Engineer: The target is a DUF559 domain-containing protein from Thermomonosporaceae, and the binder is a nanobody. Numbering runs sequentially along each chain shown.
Target: MGFPRPQTQVPAMGPRGERLYVDLGYEAFRVGLEYDGERHHTGRANRARDERRRRWLATEMGWEIIPVTKDFLARPVPYLEALLTALLQRGWNPDGTTMDHIATRLSRRRR
Starting binder: QVQLVESGGGLVQAGGSLTLSCVASGRTSSIKQMGWFRQAPGKEREFVAAIYLIIGYTNYADSVKGRFTISRDDAKNTVYLQMNSLKPEETAVYYCAASLSWRRLDSVEDADYWGQGTQVTVSS

Backbone model:
């Protein structure tokens, strides 16, 4: 797609110094993606923990975490545009060929 | 929202040069691309040039490559179209366009905002 290759299970520091993890992302830019649609089976306590974890990562550790739902397969463009905006604003500097490649693929996907 | 105001149109002889300007105002931080389209009498509006604002990369219609240059001044929220070696068939209304998307701005459907247009007339 032209994006840098993401890492799985990206580590970050929690509020008590424990290790937290971002499902998929870019540690150098503190940009992540996490699936937010299939956790309804994990129960109320786990959902609350995930919400506190994401809030801590965003507000205290400077992460931008893009929530990805099942809608991604049908309408990926909004998620990819959010990812591109986040990476560019945080200093990712693609060359013109890479940028043109991404922009062309976004145009072909429509919506 | 976003307002776009073009200037710099006019009458020029074939082979001459002209610079168009487009100033953006309003919610300009959301704009990801700006560009130029043109519409000759009796024809559909067509893409001329566009620029990605954060990174400065440019795209051009094949018919204008090497003769036209799009550029930006981020401090003034302004993009420019330098048009050199103008041909009579390039007589048209030139429109500034802005896009809130990273999808390539190369068709009318990709523009989210339009200016009022500025007339360029190239005499033979």
């Amino acid at each position: 797609m032209g994006f840098p290759r993401p890492q799985t299970q990206v580590p970050a520091m929690g509020p008590r110094g424990e290790r937290l993890y971002v499902d998929l992302g870019y540690e150098a830019f503190r940009v992540g993606l996490e699936y937010d649609g299939e956790r309804h089976h994990t129960g109320r306590a786990n959902r609350a923990r995930d919400e506190r974890r994401r809030r801590w990562l965003a507000t205290e550790m400077g992460w931008e975490i893009i929530p990805v739902t099942k809608d991604f397969l049908a309408r990926p463009v909004p998620y990819l545009e959010a990812l591109l905006t986040a990476l560019l604003q945080r200093g990712w500097n693609p060359d013109g060929t890479t940028m043109d490649h991404i922009a062309t693929r976004l145009s072909r996907r429509r919506r | 929202q976003v307002q776009l105001v073009e200037s710099g149109g006019g009458l020029v002889q074939a082979g001459g040069s002209l610079t168009l300007s487009c100033v953006a105002s309003g919610r300009t931080s959301s704009i990801k691309q700006m560009g130029w389209f043109r519409q000759a009498p009796g024809k559909e509006r067509e893409f001329v040039a566009a620029i990605y604002l954060i990174i400065g990369y440019t795209n051009y219609a094949d018919s204008v490559k090497g003769r036209f240059t799009i550029s930006r001044d981020d401090a003034k929220n302004t993009v420019y179209l330098q048009m050199n070696s103008l041909k009579p068939e390039e007589t048209a209304v030139y429109y500034c366009a802005a896009s809130l998307s990273w999808r390539r701005l190369d068709s009318v459907e990709d523009a989210d905002y339009w200016g009022q247009g500025t007339q360029v007339t190239v005499s033979s």
What does the binder sit on?

Analyst: Structures and binding outcomes alike are computed here, not measured. The modelled site is mostly helical. Target residues L84, T85, L88, M99 and A103 form a largely greasy patch, with acidic E81 and D100 beside it, and P94 and R110 lie in loops. The binder's W102, in CDR3, covers the patch, Y52, I55 and Y57 of CDR2 reach M99, and R104 of CDR3 pairs with D100.

Engineer: First step: Y57→E in CDR2, with R103→Y and D110→T in CDR3. Does this set help or harm binding?

Analyst: It harms it, with a large predicted loss, so the parent stays as it is. Y57 hydrogen-bonds to the backbone of P94 and packs on D95, G96 and M99. R103 packs on L106 and S107, and D110 forms a salt bridge with target R110. The model finds no reliable placement for the replacements. Glutamate would bring a negative charge near D95, a possible factor, but the three substitutions can't be separated.

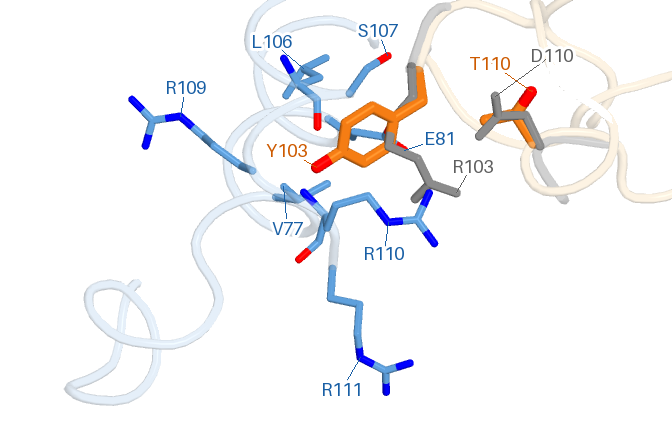
R103→Y and D110→T near target residues E81, L106, S107 and R110, with the old side chains gray, the new ones orange and the target's blue. These views use one predicted model apiece and draw its polar contacts as dashes; the text goes by what most predictions agree on, which may be fewer bonds.

Engineer: Next, three CDR3 substitutions: L100→F, S101→A and R104→K. Any binding benefit?

Analyst: None; predicted binding is worse, and the parent is kept. L100 has no steady contact to lose, but S101 hydrogen-bonds to E81. R104 does more: a salt bridge with D100, a hydrogen bond and packing on T104, and a backbone hydrogen bond to S107. The new side chains can't be placed with confidence. Lysine keeps arginine's charge but has fewer hydrogen-bonding groups, which may matter at 104.

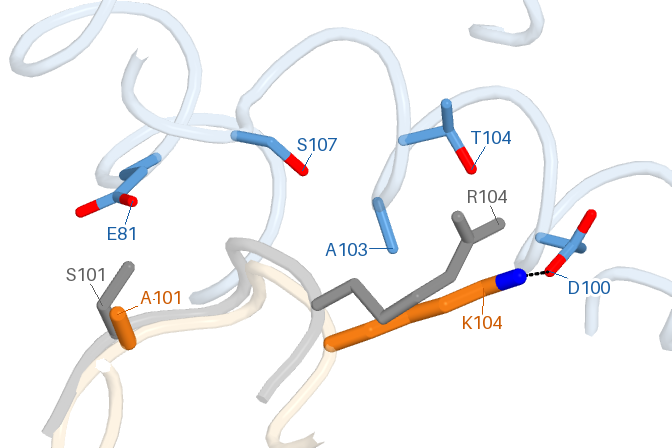
R104→K and S101→A beside target residues E81, D100, T104 and S107.

Engineer: Now K32→R in CDR1 and Y57→F in CDR2. Does the pair reduce affinity?

Analyst: No, it is predicted to raise it, so R32 and F57 join the parent. R32 only grazes T85, where K32 packed on it. F57 gives up the hydrogen bond to the P94 backbone but still packs on D95, G96 and M99, and adds P94 itself. A less polar ring may suit P94 and M99, though the pair was tried together.

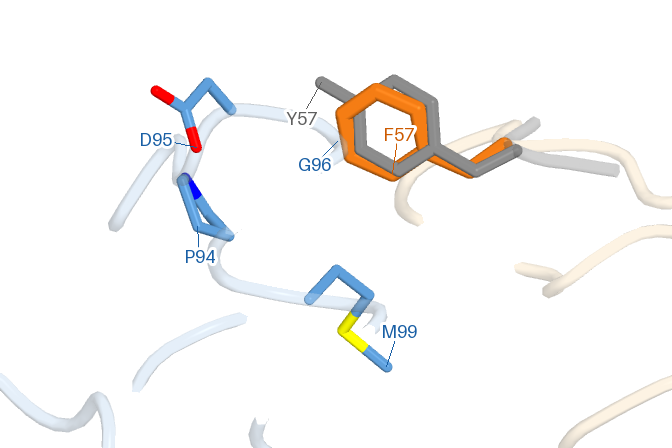
Y57→F against target residues P94, D95, G96 and M99.

Engineer: From that parent, F57→H in CDR2 and R103→K in CDR3. Is binding to the target going down?

Analyst: Yes, far down by prediction, and neither substitution is kept. F57 packs on P94, D95, G96 and M99, while R103 packs on L106 and S107. The model gives no trustworthy position for H57 or K103, so the contacts don't explain the loss.

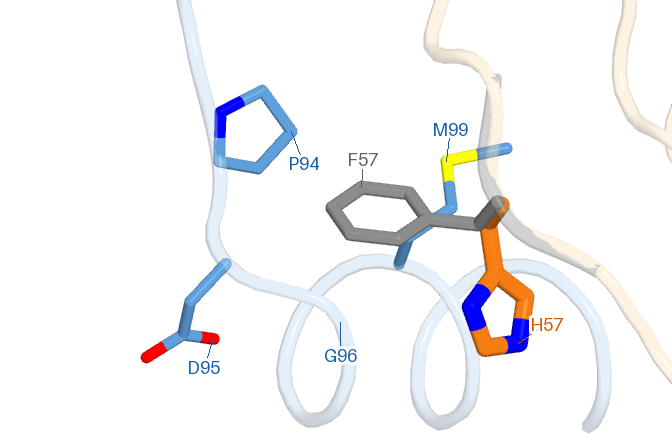
F57→H laid onto the earlier pose, with target residues P94, D95, G96 and M99.

Engineer: Take F57→H and R103→K again, this time with I55→N in CDR2. Which way does affinity shift?

Analyst: Upward, by prediction, and all three enter the parent. The same pair without I55→N fared far worse, so asparagine makes the difference in this company. Its own contacts don't show why: I55 packed on P94, while N55 only brushes L88 and W92. The whole binder shifts, however. H57 now hydrogen-bonds to N93, K103 packs on D100, R32 forms a salt bridge with E81, and I54 packs on T85 and Q89. In exchange, Y52 loses A103, and S101 and the W102 backbone lose their hydrogen bonds to E81.

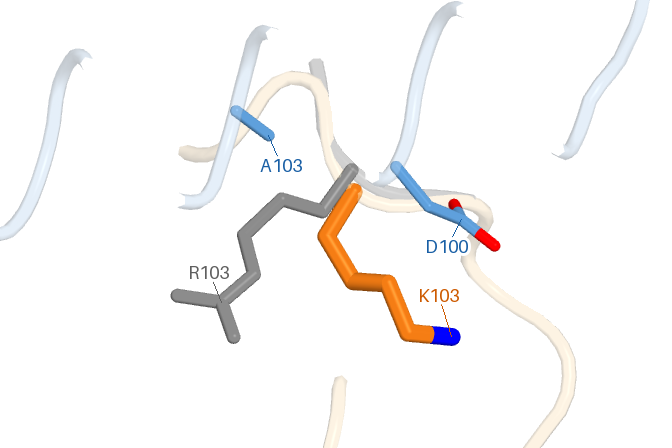
R103→K, with the old binder laid onto the new pose, near target residues D100 and A103.

Engineer: Next, R32→K in CDR1 with W102→F and K103→R in CDR3. Would the binder bind any differently from the parent?

Analyst: Yes, much more weakly, the model predicts, so the parent is unchanged. R32 holds its salt bridge with E81. W102 hydrogen-bonds to E81 and packs on L84, L88, M99 and A103, and K103 packs on D100. No dependable pose emerges for the new trio. Both swaps between lysine and arginine keep the positive charge, so charge alone can't account for the loss.

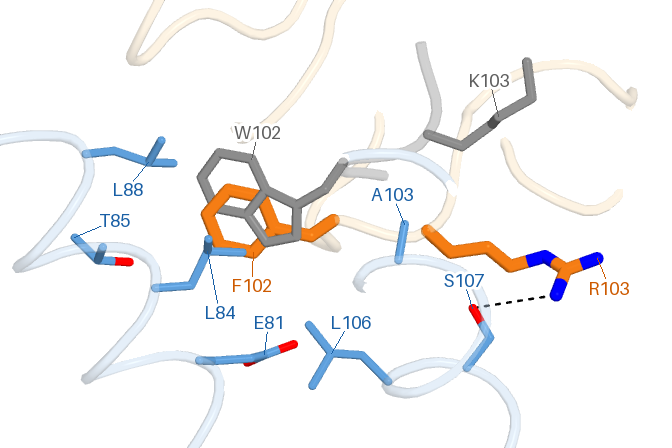
W102→F and K103→R near target residues E81, L84, L88 and L106.

Engineer: Now I54→L in CDR2, with S101→T and W102→F in CDR3. Help or harm?

Analyst: Helps, according to the predictions, and all three are carried forward. L54 keeps I54's packing on T85, L88 and Q89. T101 touches E81 only lightly. F102 drops W102's contacts with M99 and A103 but packs on E81, L84, T85 and L88, and its backbone hydrogen-bonds to E81. Its smaller ring may fit the patch well in this pose, which has shifted again. N55 now packs on L88 and M99, and R32 trades its E81 salt bridge for a hydrogen bond to T85. H57 turns from N93 to D100, and K103 leaves D100 for L106, S107 and the R109 backbone. The credit belongs to the set.

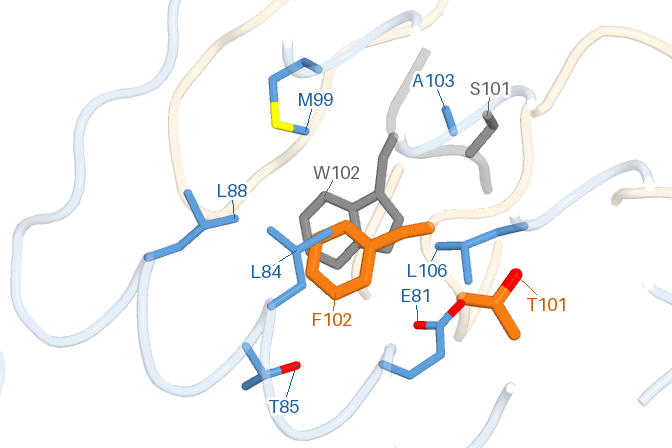
W102→F and S101→T near target residues E81, L84, T85 and L88.

Engineer: On that parent, H57→Y in CDR2, with T101→S and K103→R in CDR3. Any benefit?

Analyst: No, a predicted loss, and the parent stands. Y57 still packs on G96 and M99 but swaps the D100 hydrogen bond for one to the G96 backbone. S101 gains a hydrogen bond to E81. R103 still packs on L106 and S107 but loses its hydrogen bond to the R109 backbone and sits close to R110, where like charges may repel. R104 also stops packing on T104.

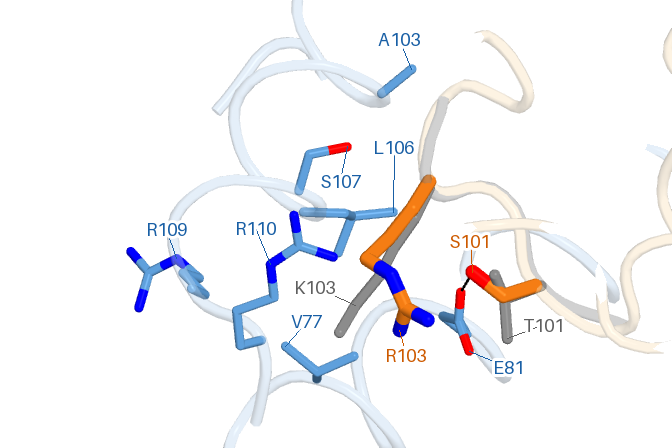
K103→R and T101→S near target residues E81, L106, S107 and R110.

Engineer: Then N59→Q in CDR2, with T101→P and K103→Y in CDR3. Does this reduce affinity?

Analyst: Yes, sharply, by prediction, so nothing is adopted. N59 and T101 make only slight contact, with D100 and E81. K103 does more, packing on L106 and S107 and hydrogen-bonding to the R109 backbone. The replacements have no settled pose. Tyrosine lacks lysine's positive charge, one possible reason among three substitutions.

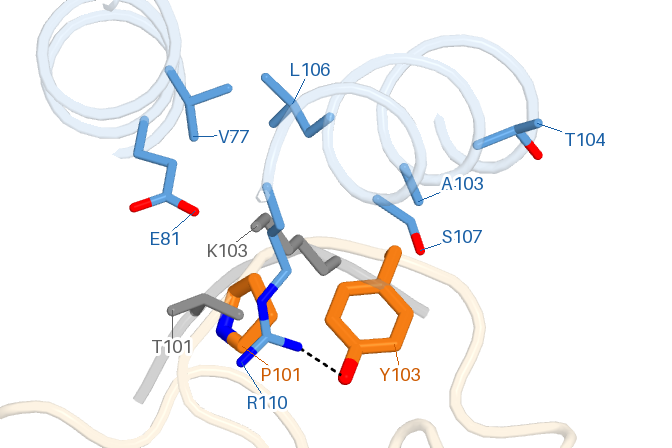
K103→Y and T101→P near target residues E81, L106, S107 and R110.

Engineer: Two neighbours in CDR3: K103→I and R104→H. Does binding go down?

Analyst: It does, in the model, and the parent is retained. I103 packs on L106, S107 and R110 but can't replace K103's side-chain hydrogen bond to the R109 backbone. H104 hydrogen-bonds to D100 and packs on D100, A103 and T104, but loses R104's hydrogen bond to T104 and the backbone one to S107. A new salt bridge between the binder's D110 and target R110 doesn't make up for this.

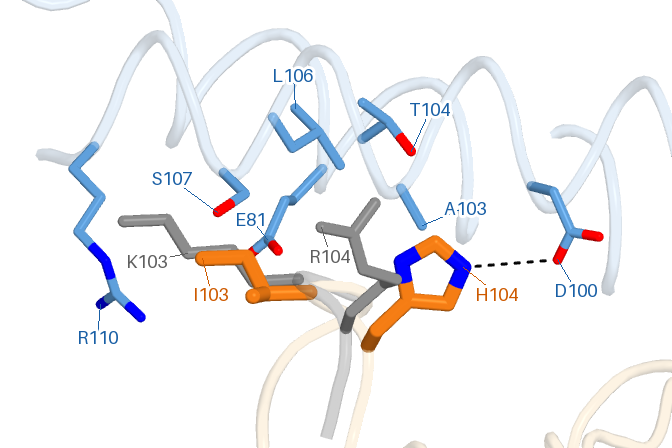
K103→I and R104→H near target residues D100, T104, L106 and R110.

Engineer: Y52→S in CDR2, with F102→L and K103→P in CDR3. Which direction does affinity move?

Analyst: Downward, and by a lot, in prediction; the parent holds. Y52 packs on M99, F102 covers E81, L84, T85 and L88, and K103 reaches L106, S107 and R109. None of the new side chains gets a reliable position. Serine is much smaller than tyrosine and would probably cover M99 poorly, but all three sites changed at once.

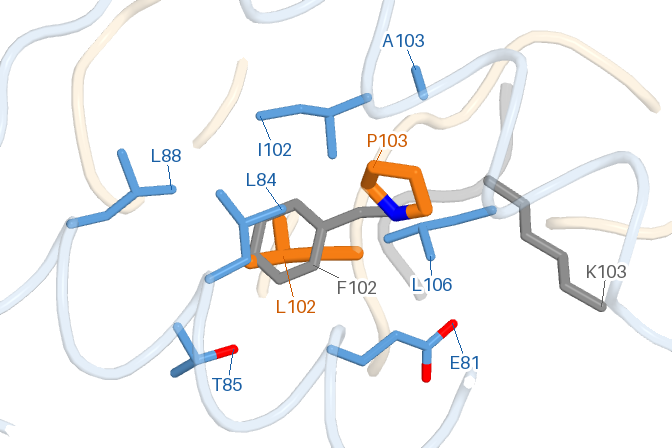
F102→L and K103→P near target residues E81, L84, L88 and L106.

Engineer: N55→G and H57→Y in CDR2, plus K103→R in CDR3. Would this bind differently from the parent?

Analyst: Yes, far more weakly, as modelled, so all three are dropped. G55 has no steady contact where N55 packed on L88 and M99, as expected of a residue with no side chain to offer. Y57 packs on P94, G96 and M99 and hydrogen-bonds to the P94 backbone, not to D100. R103 keeps L106 and S107 but loses the R109 hydrogen bond.

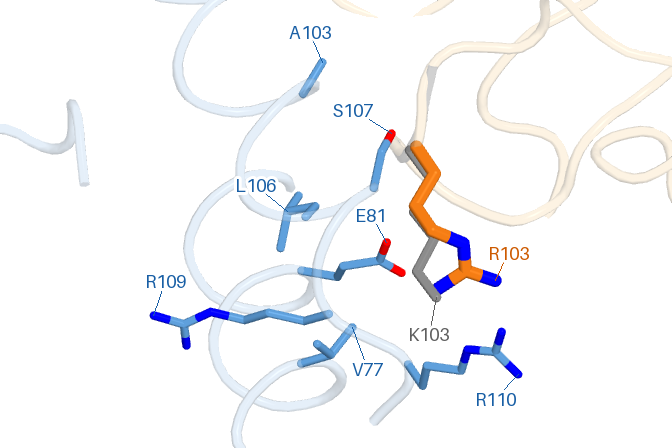
K103→R near target residues L106, S107, R109 and R110.

Engineer: H57→Y again, now with K103→L. Help or harm?

Analyst: Harm, and a large one by prediction; the parent is untouched. Y57 again exchanges D100 for the G96 backbone. L103 packs on L106, S107 and R110, but its greasy side chain can't hydrogen-bond to the R109 backbone as lysine does, which may be part of the cost. R32 also loses its hydrogen bond to T85.

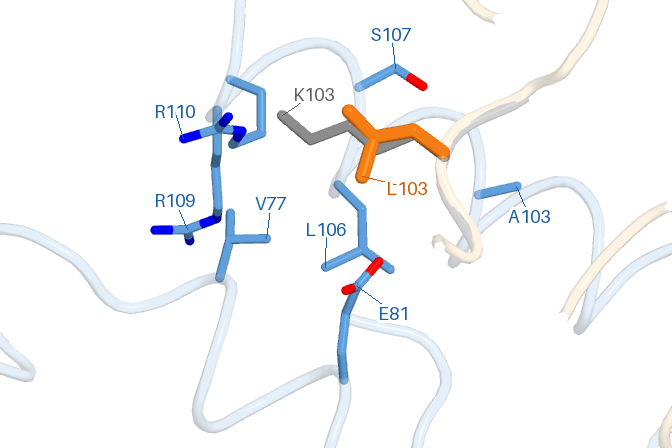
K103→L near target residues L106, S107, R109 and R110.

Engineer: Y52→R and L54→Q in CDR2, with R104→N in CDR3. Any gain?

Analyst: No gain; binding is predicted to be far worse, and the parent remains. R52 still packs on M99, but Q54 keeps only L88 of L54's three contacts, perhaps because it is more polar. N104 gathers hydrogen bonds around D100 and G96 while giving up A103, T104 and S107. The pose shifts too: R32 returns to E81 and H57 to N93, while N55 loses M99.

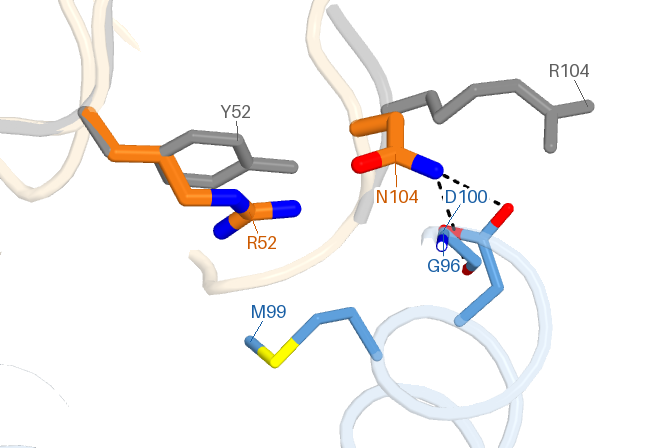
R104→N and Y52→R, with the old binder laid onto the new pose, near target residues G96, M99 and D100.

Engineer: R32→E in CDR1, with Y52→T and L54→N in CDR2. Is affinity reduced?

Analyst: Yes, heavily, in the predictions, and the parent stays. R32 hydrogen-bonds to T85, Y52 packs on M99, and L54 packs on T85, L88 and Q89. The model can't place their replacements with any certainty. Glutamate would put a negative charge near acidic E81, a likely handicap, though not one isolated here.

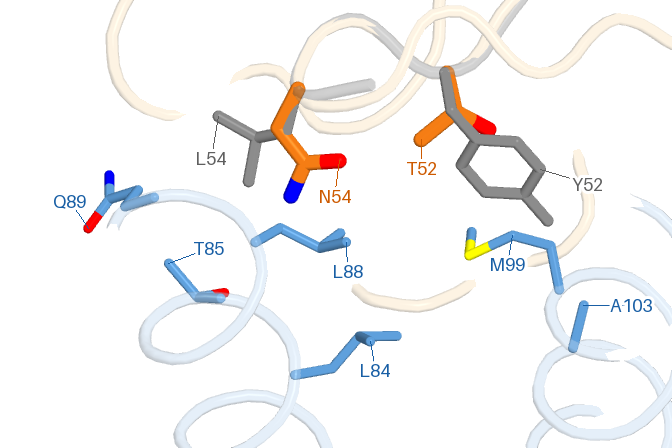
L54→N and Y52→T laid onto the earlier pose, near target residues T85, L88, Q89 and M99.

Engineer: L54→I and H57→Y in CDR2, with T101→S in CDR3. Does binding go down?

Analyst: Yes, a large predicted drop, so L54, H57 and T101 all stay. L54 packs on T85, L88 and Q89, H57 packs on G96 and M99 and hydrogen-bonds to D100, and T101 barely meets E81. Isoleucine matches leucine in size and greasiness, and with no dependable pose for the new set, the contacts leave the size of the drop unexplained.

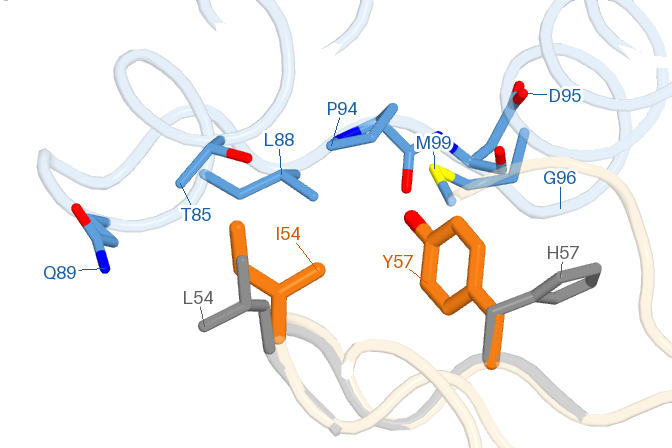
H57→Y and L54→I laid onto the earlier pose, near target residues T85, L88, G96 and M99.

Engineer: L54→E in CDR2 with R104→K in CDR3. Which way does affinity shift?

Analyst: Strongly downward, by prediction, and neither is accepted. L54 has its packing on T85, L88 and Q89, and R104 packs on A103 and T104, with a hydrogen bond to T104 and a backbone one to S107. Neither new side chain settles in the model. A charged glutamate is a poor match for greasy L88, which may contribute.

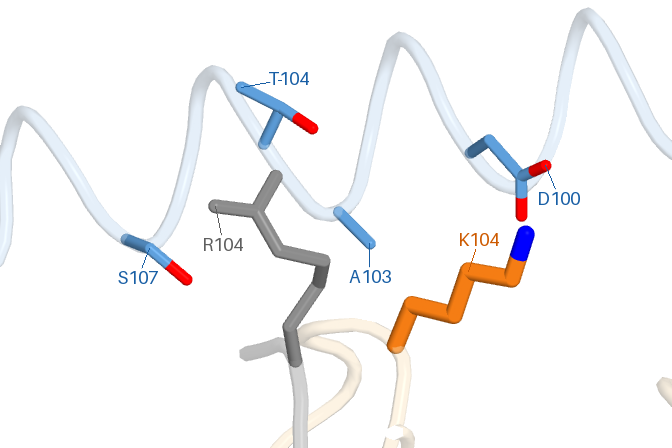
R104→K near target residues D100, A103, T104 and S107.

Engineer: Which design ends up best?

Analyst: The one that took in I54→L, S101→T and W102→F, on top of K32→R, I55→N, Y57→H and R103→K. It is predicted to bind far better than the starting binder, with a confident modelled interface.
Final binder: QVQLVESGGGLVQAGGSLTLSCVASGRTSSIRQMGWFRQAPGKEREFVAAIYLLNGHTNYADSVKGRFTISRDDAKNTVYLQMNSLKPEETAVYYCAASLTFKRLDSVEDADYWGQGTQVTVSS

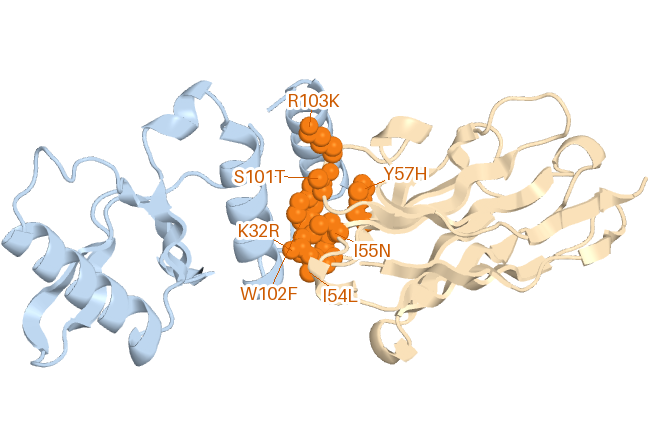
The whole final complex, with the target pale blue, the binder pale orange and the side chains that differ from the start as orange spheres.

Engineer: What does this target want from a binder?

Analyst: The predictions favor a greasy center with polar and positive contacts around it. At 102, an aromatic side chain covers L84 and L88; phenylalanine works in the final company but also appeared in a losing set. At 54, leucine suits T85, L88 and Q89, and every set that replaced it lost. Tyrosine at 52 packs on M99, and no replacement tried there did better.

At 55, asparagine is the best-supported choice, since adding it turned a losing pair into a gain. Position 57 depends on context: phenylalanine and then histidine appeared in gains, but returning to tyrosine never helped.

Around the edge, keep arginine at 104, where lysine, histidine and asparagine all came with losses. Lysine at 103 can pack on L106 and S107 while hydrogen-bonding to the R109 backbone, and no set that replaced it in the final design did better. Arginine at 32 can reach T85 or E81.

Avoid negative charge at 32, 54 and 57, polar replacements for L54, and greasy ones for K103. Most of these substitutions were tried in groups, so treat them as leads, not as proven single effects.